# A Helical Minibinder on Carbonic Anhydrase: A Case Study in Interface Chemistry

The target is a carbonic anhydrase from Ferrovibrio, a member of the enzyme family that interconverts carbon dioxide and bicarbonate; the sequence shown may be one domain of it: MPAREHSSGTLALRRLLRGFEHFHDCFFEGNSQLYERLVSEGQSPRILVIACSDSRSDPALLTEAQPGDLFVIRNVAALVPAYERPTGVPKGTSAAIEFGIRALEVDHIIVLGHSHCGGIRFLAERRAGKDGFEFLPDWVAVAGDLVDTMENLASEADEAERLRWLEKSAVGLSVRNLQSFPWIADRIRAGRLALHGWHFDLQHGQLQAMDGTSGRFSAVPAGELPAPACGCCEGLMELVAQ

The binder is a helical minibinder of 63 residues, and its starting sequence is: SSLEEKLDVNFFLKLADFHKNIEKSTEEDAEKILELAEGNEVMERLAKKLVKLYKEVKKKQKK

Modelled complex:
């Protein structure tokens, strides 16, 4: 057995298993009926969250959600590619979105980005082809036009400012791309679905929400409900598409 | 951040679309970008910068 290198990973795995024992005691050996209801009645979450895989922005932890409250999609940088007609090639993010919208019929979609996002940094550093990554370059290229334009129009901004802007712009892009899905656009027009763009600042613990008209992010005070990001995007989408 | 205070994300997305499709864009598209930027000094500056690029691209296409 290799010496100390694997012992730290083994300890991490043991900590994870102890965490499960505590979870089991809390939810199954007490008087909790939560999982009994979830099994017998199924889940009916009202909210779909699309978040980065980064554990520092875990949707359930950030919101203290319980099992059954959210349907969650995780990927690198919380990206949503624009709608494309199915070609037979499996598309994990698009399939999960379809399940949340058409099978579970959620009322809200939240795109949750965060500060210091490794996927956004990977994109901004143009690392495709330099380090032999096979899948990541094509994935982050969903937001590649944002970097191209940033470099042409705002090259004088410092690196931190550029990264924070790209993170928020990518959230806005994903909110817009969600609207390219026909059965999402239809539900928004019918008043049955709202889209939200959120950004979590890891350093200050601040949650910001995207304004539907401007796309500007502002703090979400405790207990307040931010307006959806989707109402004004529809008119702006028509201008760009034509 | 200074960009966050002065630039609308939704407008920036439209700039990115115009930039991506700059060779296929028309003068009407360029006029729309300028109209959307009216009243905001930062957005006007960025729009004018990109429209200048558009004009340079169109001049090269006529050669």
């Amino acid at each position: 057995m290799p010496a100390r290198e694997h012992s730290s990973g083994t300890l991490a795995l043991r900590r994870l298993l102890r965490g499960f024992e505590h979870f089991h005691d809390c939810f199954f050996e007490g008087n909790s009926q939560l999982y009994e209801r979830l099994v017998s009645e199924g889940q009916s979450p009202r909210i779909l969250v699309i978040a980065c895989s980064d554990s520092r922005s875990d949707p359930a932890l950030l919101t203290e959600a319980q099992p059954g409250d959210l349907f969650v999609i995780r990927n690198v940088a919380a990206l949503v590619p624009a709608y494309e007609r199915p070609t037979g090639v499996p598309k994990g993010t698009s399939a999960a979105i379809e399940f949340g919208i058409r099978a579970l019929e959620v009322d809200h979609i939240i795109v949750l980005g965060h500060s210091h996002c490794g996927g956004i940094r990977f994109l901004a550093e143009r690392r495709a082809g330099k380090d032999g990554f096979e899948f990541l370059p094509d994935w982050v290229a969903v937001a590649g036009d944002l970097v191209d334009t940033m470099e042409n129009l705002a090259s004088e901004a410092d690196e931190a400012e550029r990264l924070r802007w790209l993170e928020k712009s990518a959230v806005g892009l994903s909110v817009r791309n969600l609207q390219s899905f026909p059965w999402i656009a239809d539900r928004i027009r019918a008043g049955r679905l709202a889209l939200h763009g959120w950004h979590f600042d890891l350093q200050h613990g601040q949650l910001q929400a995207m304004d539907g008209t401007s796309g500007r992010f502002s703090a979400v005070p405790a207990g307040e409900l931010p307006a959806p990001a989707c109402g004004c995007c529809e008119g702006l989408m028509e201008l760009v598409a034509q | 951040s200074s960009l966050e205070e002065k630039l609308d994300v939704n407008f920036f997305l439209k700039l990115a679309d115009f930039h991506k499709n700059i060779e296929k864009s028309t003068e009407e598209d360029a006029e729309k970008i300028l109209e959307l930027a009216e009243g905001n000094e930062v957005m006007e500056r960025l729009a004018k910068k990109l429209v200048k690029l558009y004009k340079e691209v169109k001049k090269k296409q006529k050669k």

The structures are computed, and so is every verdict on binding: each rests on how a structure prediction model scores the interface, and nothing here is measured.

The site on the target is a largely helical surface running from D145 to R176, bordered by strand and loop residues from M210 to F217. It mixes greasy patches (L146, M150, L153, W165, L173, F217) with charged residues (D145, D148, K168, R176, R216). The binder's helix 2 lies at the center. Its F12 packs against L146, T149, M150, W165 and S169, while L13 covers G172, L173 and R176. Around them, binder residues E4, D8, D17 and K20 form salt bridges with target residues K168, R216, R176 and D145. Helix 4 adds L46, K49 and L50, all against L153.

## Trial 1: positions 14, 16 and 32

The replacements are K to V at position 14, A to S at position 16 and K to M at position 32. In the starting design, K14 only grazes the target's R176, A16 sits against T149 in the middle of the site, and K32 has no steady contact.

The modelled interaction gets weaker, so the starting design remains the working design. S16 gains hydrogen bonds to T149 and to the backbone of D145, yet these don't bring an overall gain. V14 and M32 touch nothing steadily, and the contacts don't show which replacement does the harm.

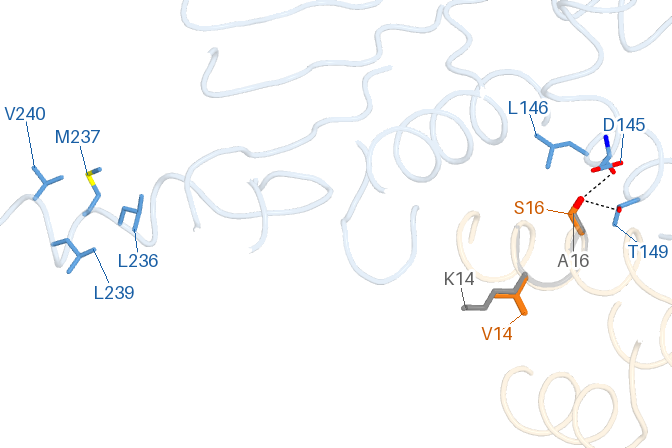
Old side chains in gray and new ones in orange for A to S at position 16 and K to V at position 14, with target residues including D145, L146 and T149 in blue. Throughout, dashed lines are the polar contacts of just the one model drawn; the description keeps to bonds found in a majority of the models.

## Trial 2: positions 1, 2 and 9

S becomes N at position 1, S becomes K at position 2, and V becomes W at position 9. The two serines, at the binder's N-terminus, merely brush E161. V9, at the start of helix 2, nestles against W165, G215 and F217, and its backbone hydrogen-bonds with that of S214.

This is a poorer predicted binder, and none of the three replacements is kept. W9 reaches K168 and S169 as well as W165 and F217, but the neighboring D8 loses its salt bridge with R216. The much larger side chain may disturb its surroundings, though the changes at positions 1 and 2 cloud that reading.

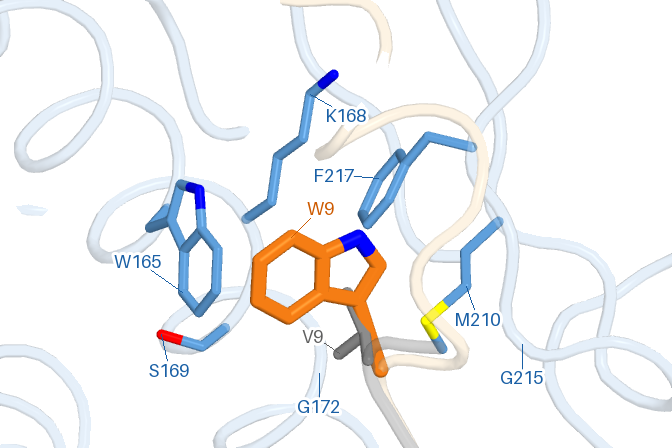
V to W at position 9, shown with target residues W165, K168, S169 and F217.

## Trial 3: positions 12, 19 and 20

Three helix 2 residues change: F to L at position 12, H to K at position 19, and K to L at position 20. F12 is the central aromatic contact, H19 hydrogen-bonds to T149 and rests on D148 and N152, and K20 pairs with D145.

Predicted affinity falls sharply, and the working design stands. L12 keeps only T149 and W165. K19 gains a salt bridge with D148, while L20 gives up the one with D145. A likely reason is the loss of a broad aromatic surface and a charge pair together, but the trial can't weigh them separately.

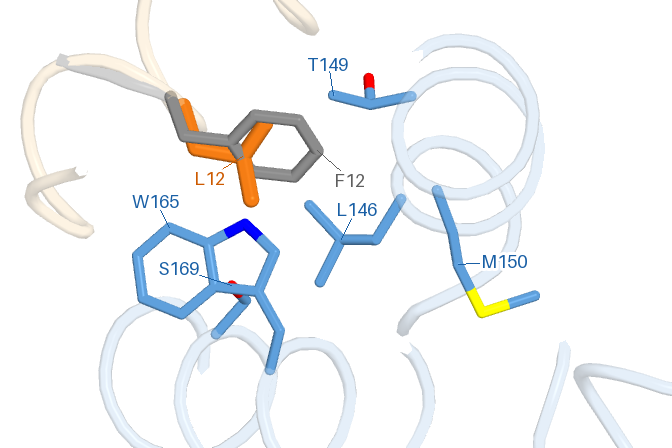
F to L at position 12, with target residues L146, T149, M150, W165 and S169.

## Trial 4: positions 8, 13 and 15

Here D gives way to Y at position 8, L to E at position 13 and L to N at position 15. D8 holds a salt bridge with R216, L13 covers G172, L173 and R176, and L15 packs on L153.

The modelled interaction gets much weaker, to the point that the binder's placement can no longer be trusted, so no new contacts can be read. All three replacements are dropped. Putting polar or charged groups where L13 and L15 meet greasy residues, while removing the charge opposite R216, plausibly undoes the fit; the shares are unknown.

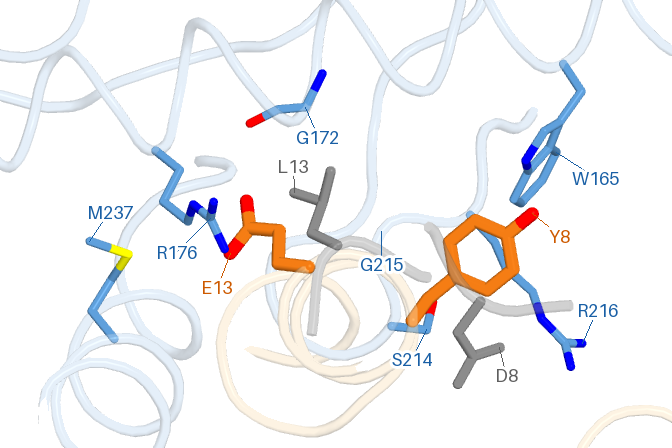
D to Y at position 8 and L to E at position 13, laid onto the earlier design's pose, near target residues G172, R176, S214 and R216.

## Trial 5: position 36

A single replacement, L to M at position 36, falls on helix 3, where the old side chain has no steady contact with the target.

Predicted affinity is essentially unchanged, and L36 stays. M36 makes no steady contact either, which fits a swap of one greasy residue for another away from the interface.

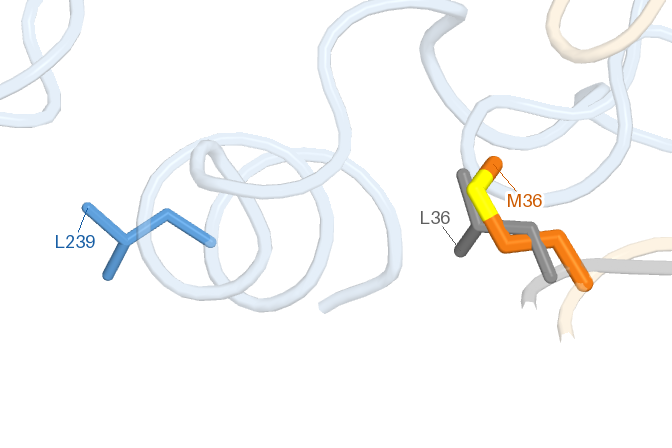
L to M at position 36, with L239 the only target residue drawn.

## Trial 6: positions 13, 15 and 50

The replacements are L to R at position 13, L to A at position 15 and L to A at position 50. L13 again faces G172, L173 and R176; L15 from helix 2 and L50 from helix 4 both lean on L153.

The result is a far poorer predicted binder, with no reliable placement on the target, and the working design is untouched. R13 brings positive charge toward R176, but E13 also appeared in a failed combination, so the shared suspicion is charge in a greasy spot. Shrinking both partners of L153 may add to the damage.

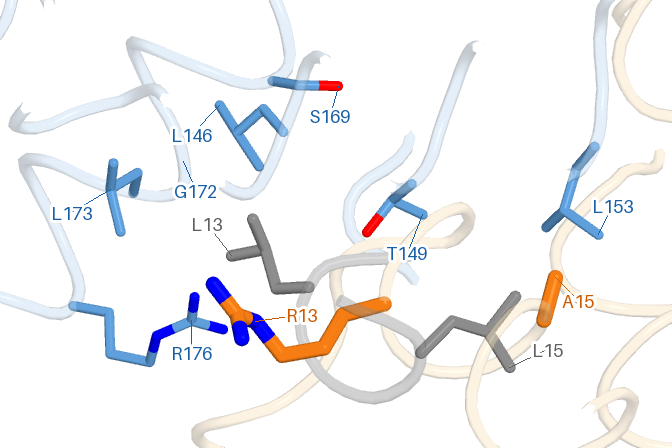
L to R at position 13 and L to A at position 15, among target residues L153, G172, L173 and R176.

## Trial 7: positions 7, 45 and 49

L becomes F at position 7, R becomes M at position 45, and K becomes Q at position 49. L7, in the loop before helix 2, packs on W165. R45 has no steady contact, and K49 both packs on L153 and hydrogen-bonds to its backbone.

The modelled interaction gets stronger, and all three replacements carry forward into the working design. F7 now meets M150 as well as W165, V9 gains M210, and Q49 keeps its packing on L153 without the hydrogen bond. A larger aromatic between W165 and M150 is a plausible source of the gain, but the three changes are never separated.

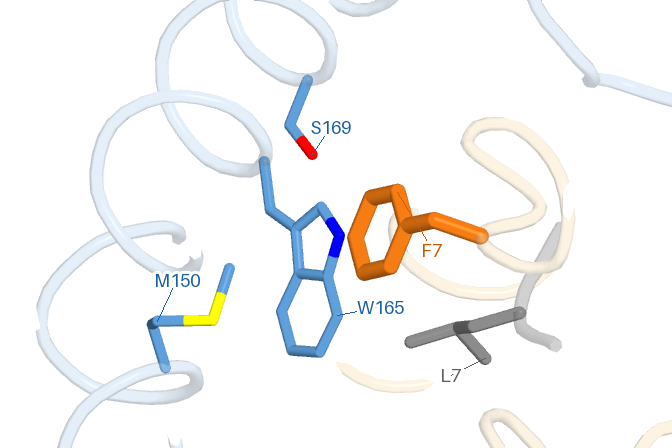
L to F at position 7, with target residues M150, W165 and S169.

## Trial 8: positions 5, 12 and 19

E goes to D at position 5, F to M at position 12 and H to S at position 19. E5 packs on F217 and its backbone hydrogen-bonds to R216. F12 covers L146, T149, M150 and S169, and H19 touches D148, T149 and N152.

Predicted affinity drops steeply, so the replacements are discarded. D5 keeps the backbone bond but not the packing, M12 retains T149 and picks up W165, and S19 has no steady contact. As with L12 earlier, a flexible aliphatic side chain seems a weak substitute for the aromatic ring, although position 19 changes in both trials too.

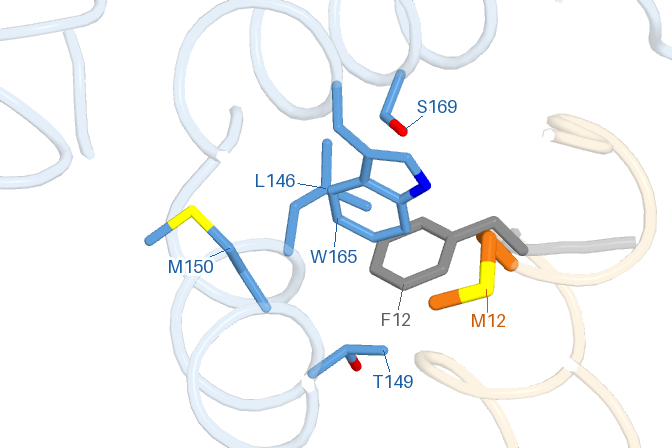
F to M at position 12, with target residues L146, T149, M150, W165 and S169.

## Trial 9: position 16

Only one residue changes: A to V at position 16, in the middle of helix 2, where A16 packs on T149.

This is a better predicted binder, and V16 joins the working design. The new side chain reaches D145 and L146 while keeping T149. Because it is the sole replacement, the predicted gain belongs to it, probably through the extra greasy surface.

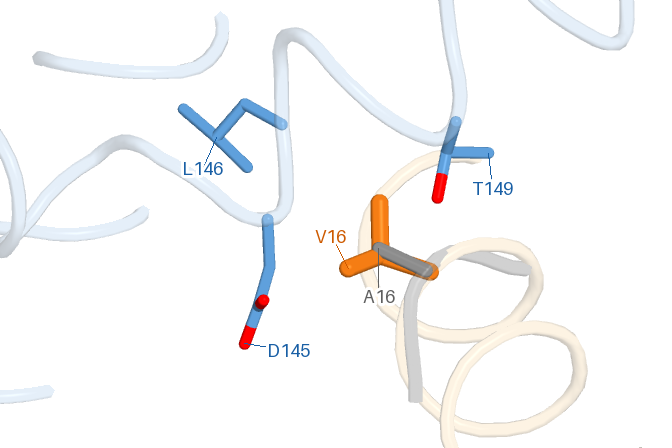
A to V at position 16, with target residues D145, L146 and T149.

## Trial 10: position 53

At position 53 on helix 4, L is exchanged for I. L53 packs on N152, toward the edge of the site.

The predicted strength hardly moves, and L53 is retained. I53 keeps the same contact, as might be expected from two greasy side chains of equal size.

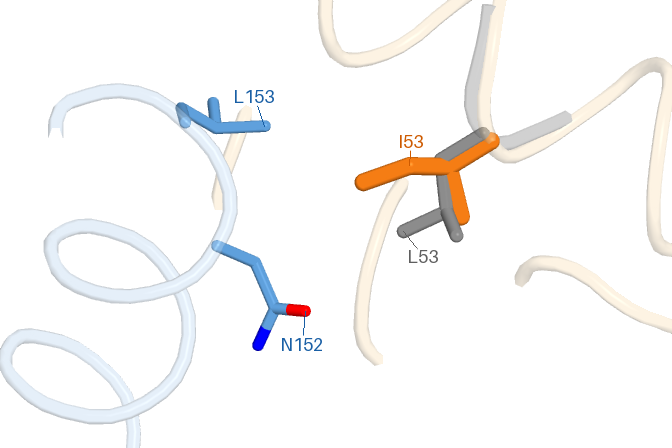
L to I at position 53, with target residues N152 and L153.

## Trial 11: position 63

The replacement is K to Q at position 63, the binder's last residue, which has no steady contact with the target.

The two versions are predicted to bind about equally well, and K63 remains. Q63 makes no steady contact either, so losing a charge this far from the site appears to matter little.

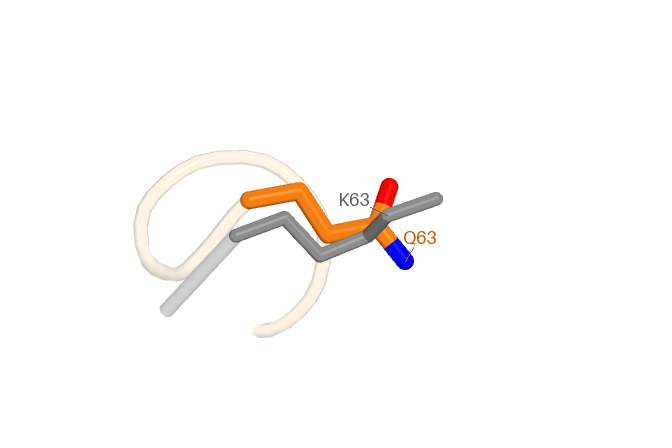
K to Q at position 63, where no target residue lies close enough to be drawn.

## Trial 12: position 46

L gives way to M at position 46 on helix 4. L46 packs on L153 and A154.

No meaningful change is predicted, and L46 stays. M46 holds L153 and exchanges A154 for W165, so one greasy contact seems to stand in for another.

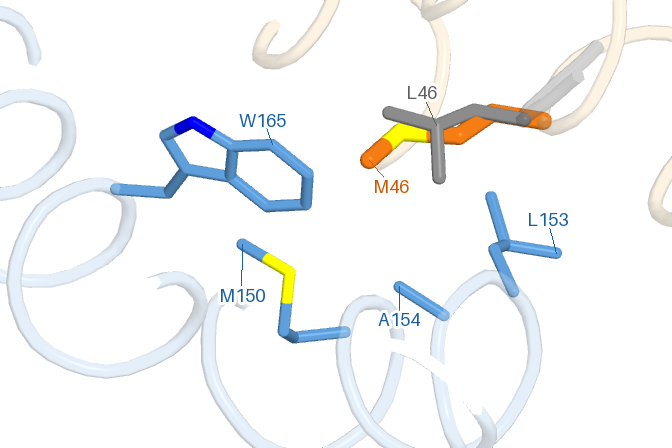
L to M at position 46, with target residues M150, L153, A154 and W165.

## Trial 13: position 16

V is replaced by S at position 16, where V16 packs on D145, L146 and T149.

The modelled interaction weakens, and V16 is kept. S16 hydrogen-bonds to T149 and to the backbone of D145 but loses its packing on L146. Here the replacement stands alone, suggesting that greasy contact is worth more at this spot than the added polar bonds.

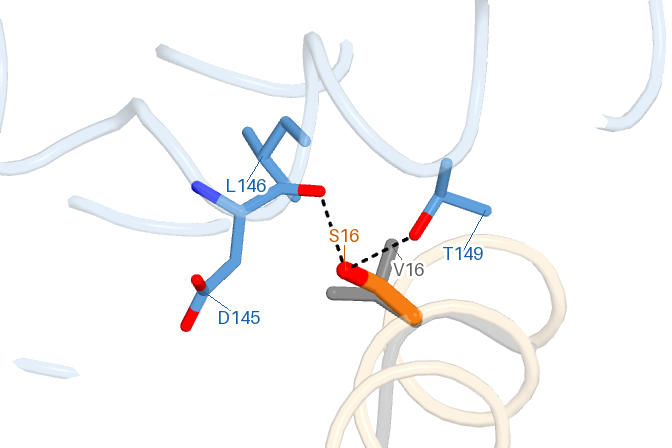
V to S at position 16, with target residues D145, L146 and T149.

## Trial 14: positions 4, 7 and 16

E becomes M at position 4, F becomes Y at position 7, and V becomes S at position 16. E4 packs on R164 and forms a salt bridge with K168, F7 sits against M150 and W165, and V16 is as before.

A much poorer predicted binder results, and nothing is carried forward. M4 touches R164, W165 and K168 but can't form the salt bridge; Y7 loses M150; S16 repeats its polar bonds. S16 is already unfavorable alone, and the lost charge pair may deepen the fall, with Y7's share unresolved.

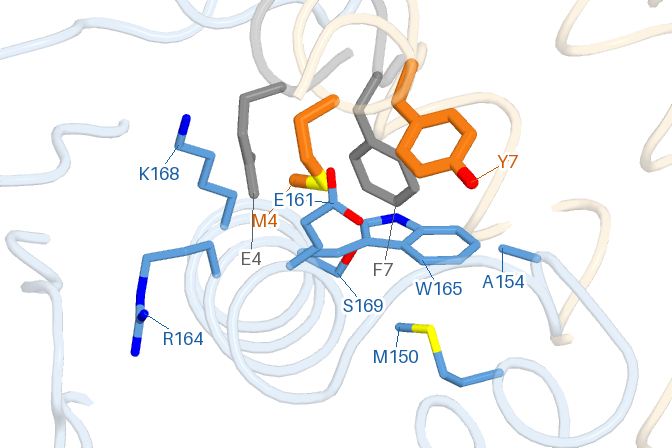
E to M at position 4 and F to Y at position 7, with target residues including M150, R164, W165 and K168.

## Trial 15: position 8

The replacement is D to N at position 8, in the loop leading into helix 2. In the working design D8 makes only slight contact with S214 and G215, its earlier salt bridge with R216 no longer being listed.

Predicted affinity falls heavily, and D8 stays. N8 actually gains a hydrogen bond to the backbone of S214 and packs on G215, so the contacts don't explain the result. Loss of negative charge near R216 is one possible reason.

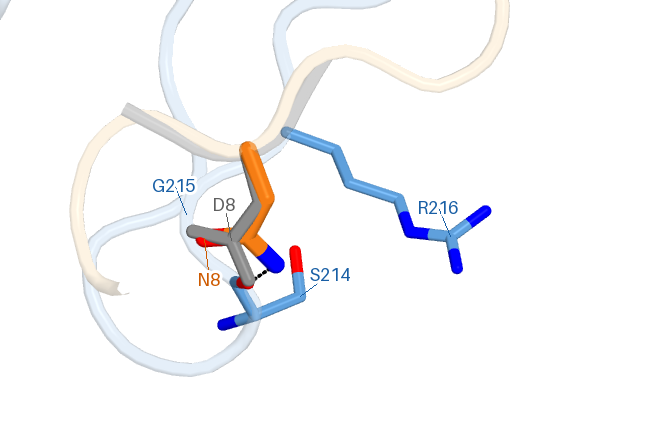
D to N at position 8, with target residues S214, G215 and R216.

## The final design

The best design overall is the one reached in trial 9, carrying F7, V16, M45 and Q49, and it is a better predicted binder than the start: SSLEEKFDVNFFLKLVDFHKNIEKSTEEDAEKILELAEGNEVMEMLAKQLVKLYKEVKKKQKK

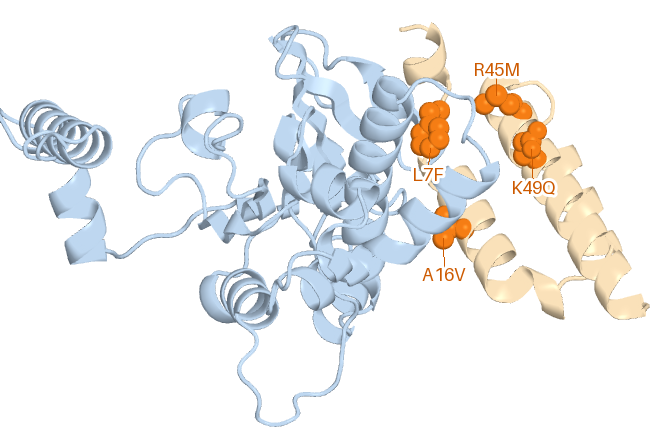
The whole final complex, with the target in pale blue, the binder in pale orange and the side chains that differ from the start as orange spheres.

## What this target wants from a binder

The predictions favor a greasy helix 2 framed by well-placed charges. Position 16 gives the clearest lesson: V does better than A or S, even though S adds hydrogen bonds. Position 12 appears to want F against L146, T149 and M150, since L and M both appear in sharply weaker combinations. Position 13 is best left as L over G172 and L173, with charge of either sign suspect. L15 and L50 likely serve L153 in the same way, though neither is tested alone.

At position 7, F facing M150 and W165 belongs to a favorable combination. Among the charges, D8 is the best supported, because changing it to N alone is costly; E4 opposite K168 and K20 opposite D145 look worth keeping, with less certainty. Positions 46 and 53 accept a similar greasy residue. What to avoid is trading greasy contact for polar bonds at the center, or judging a replacement by its new contacts alone.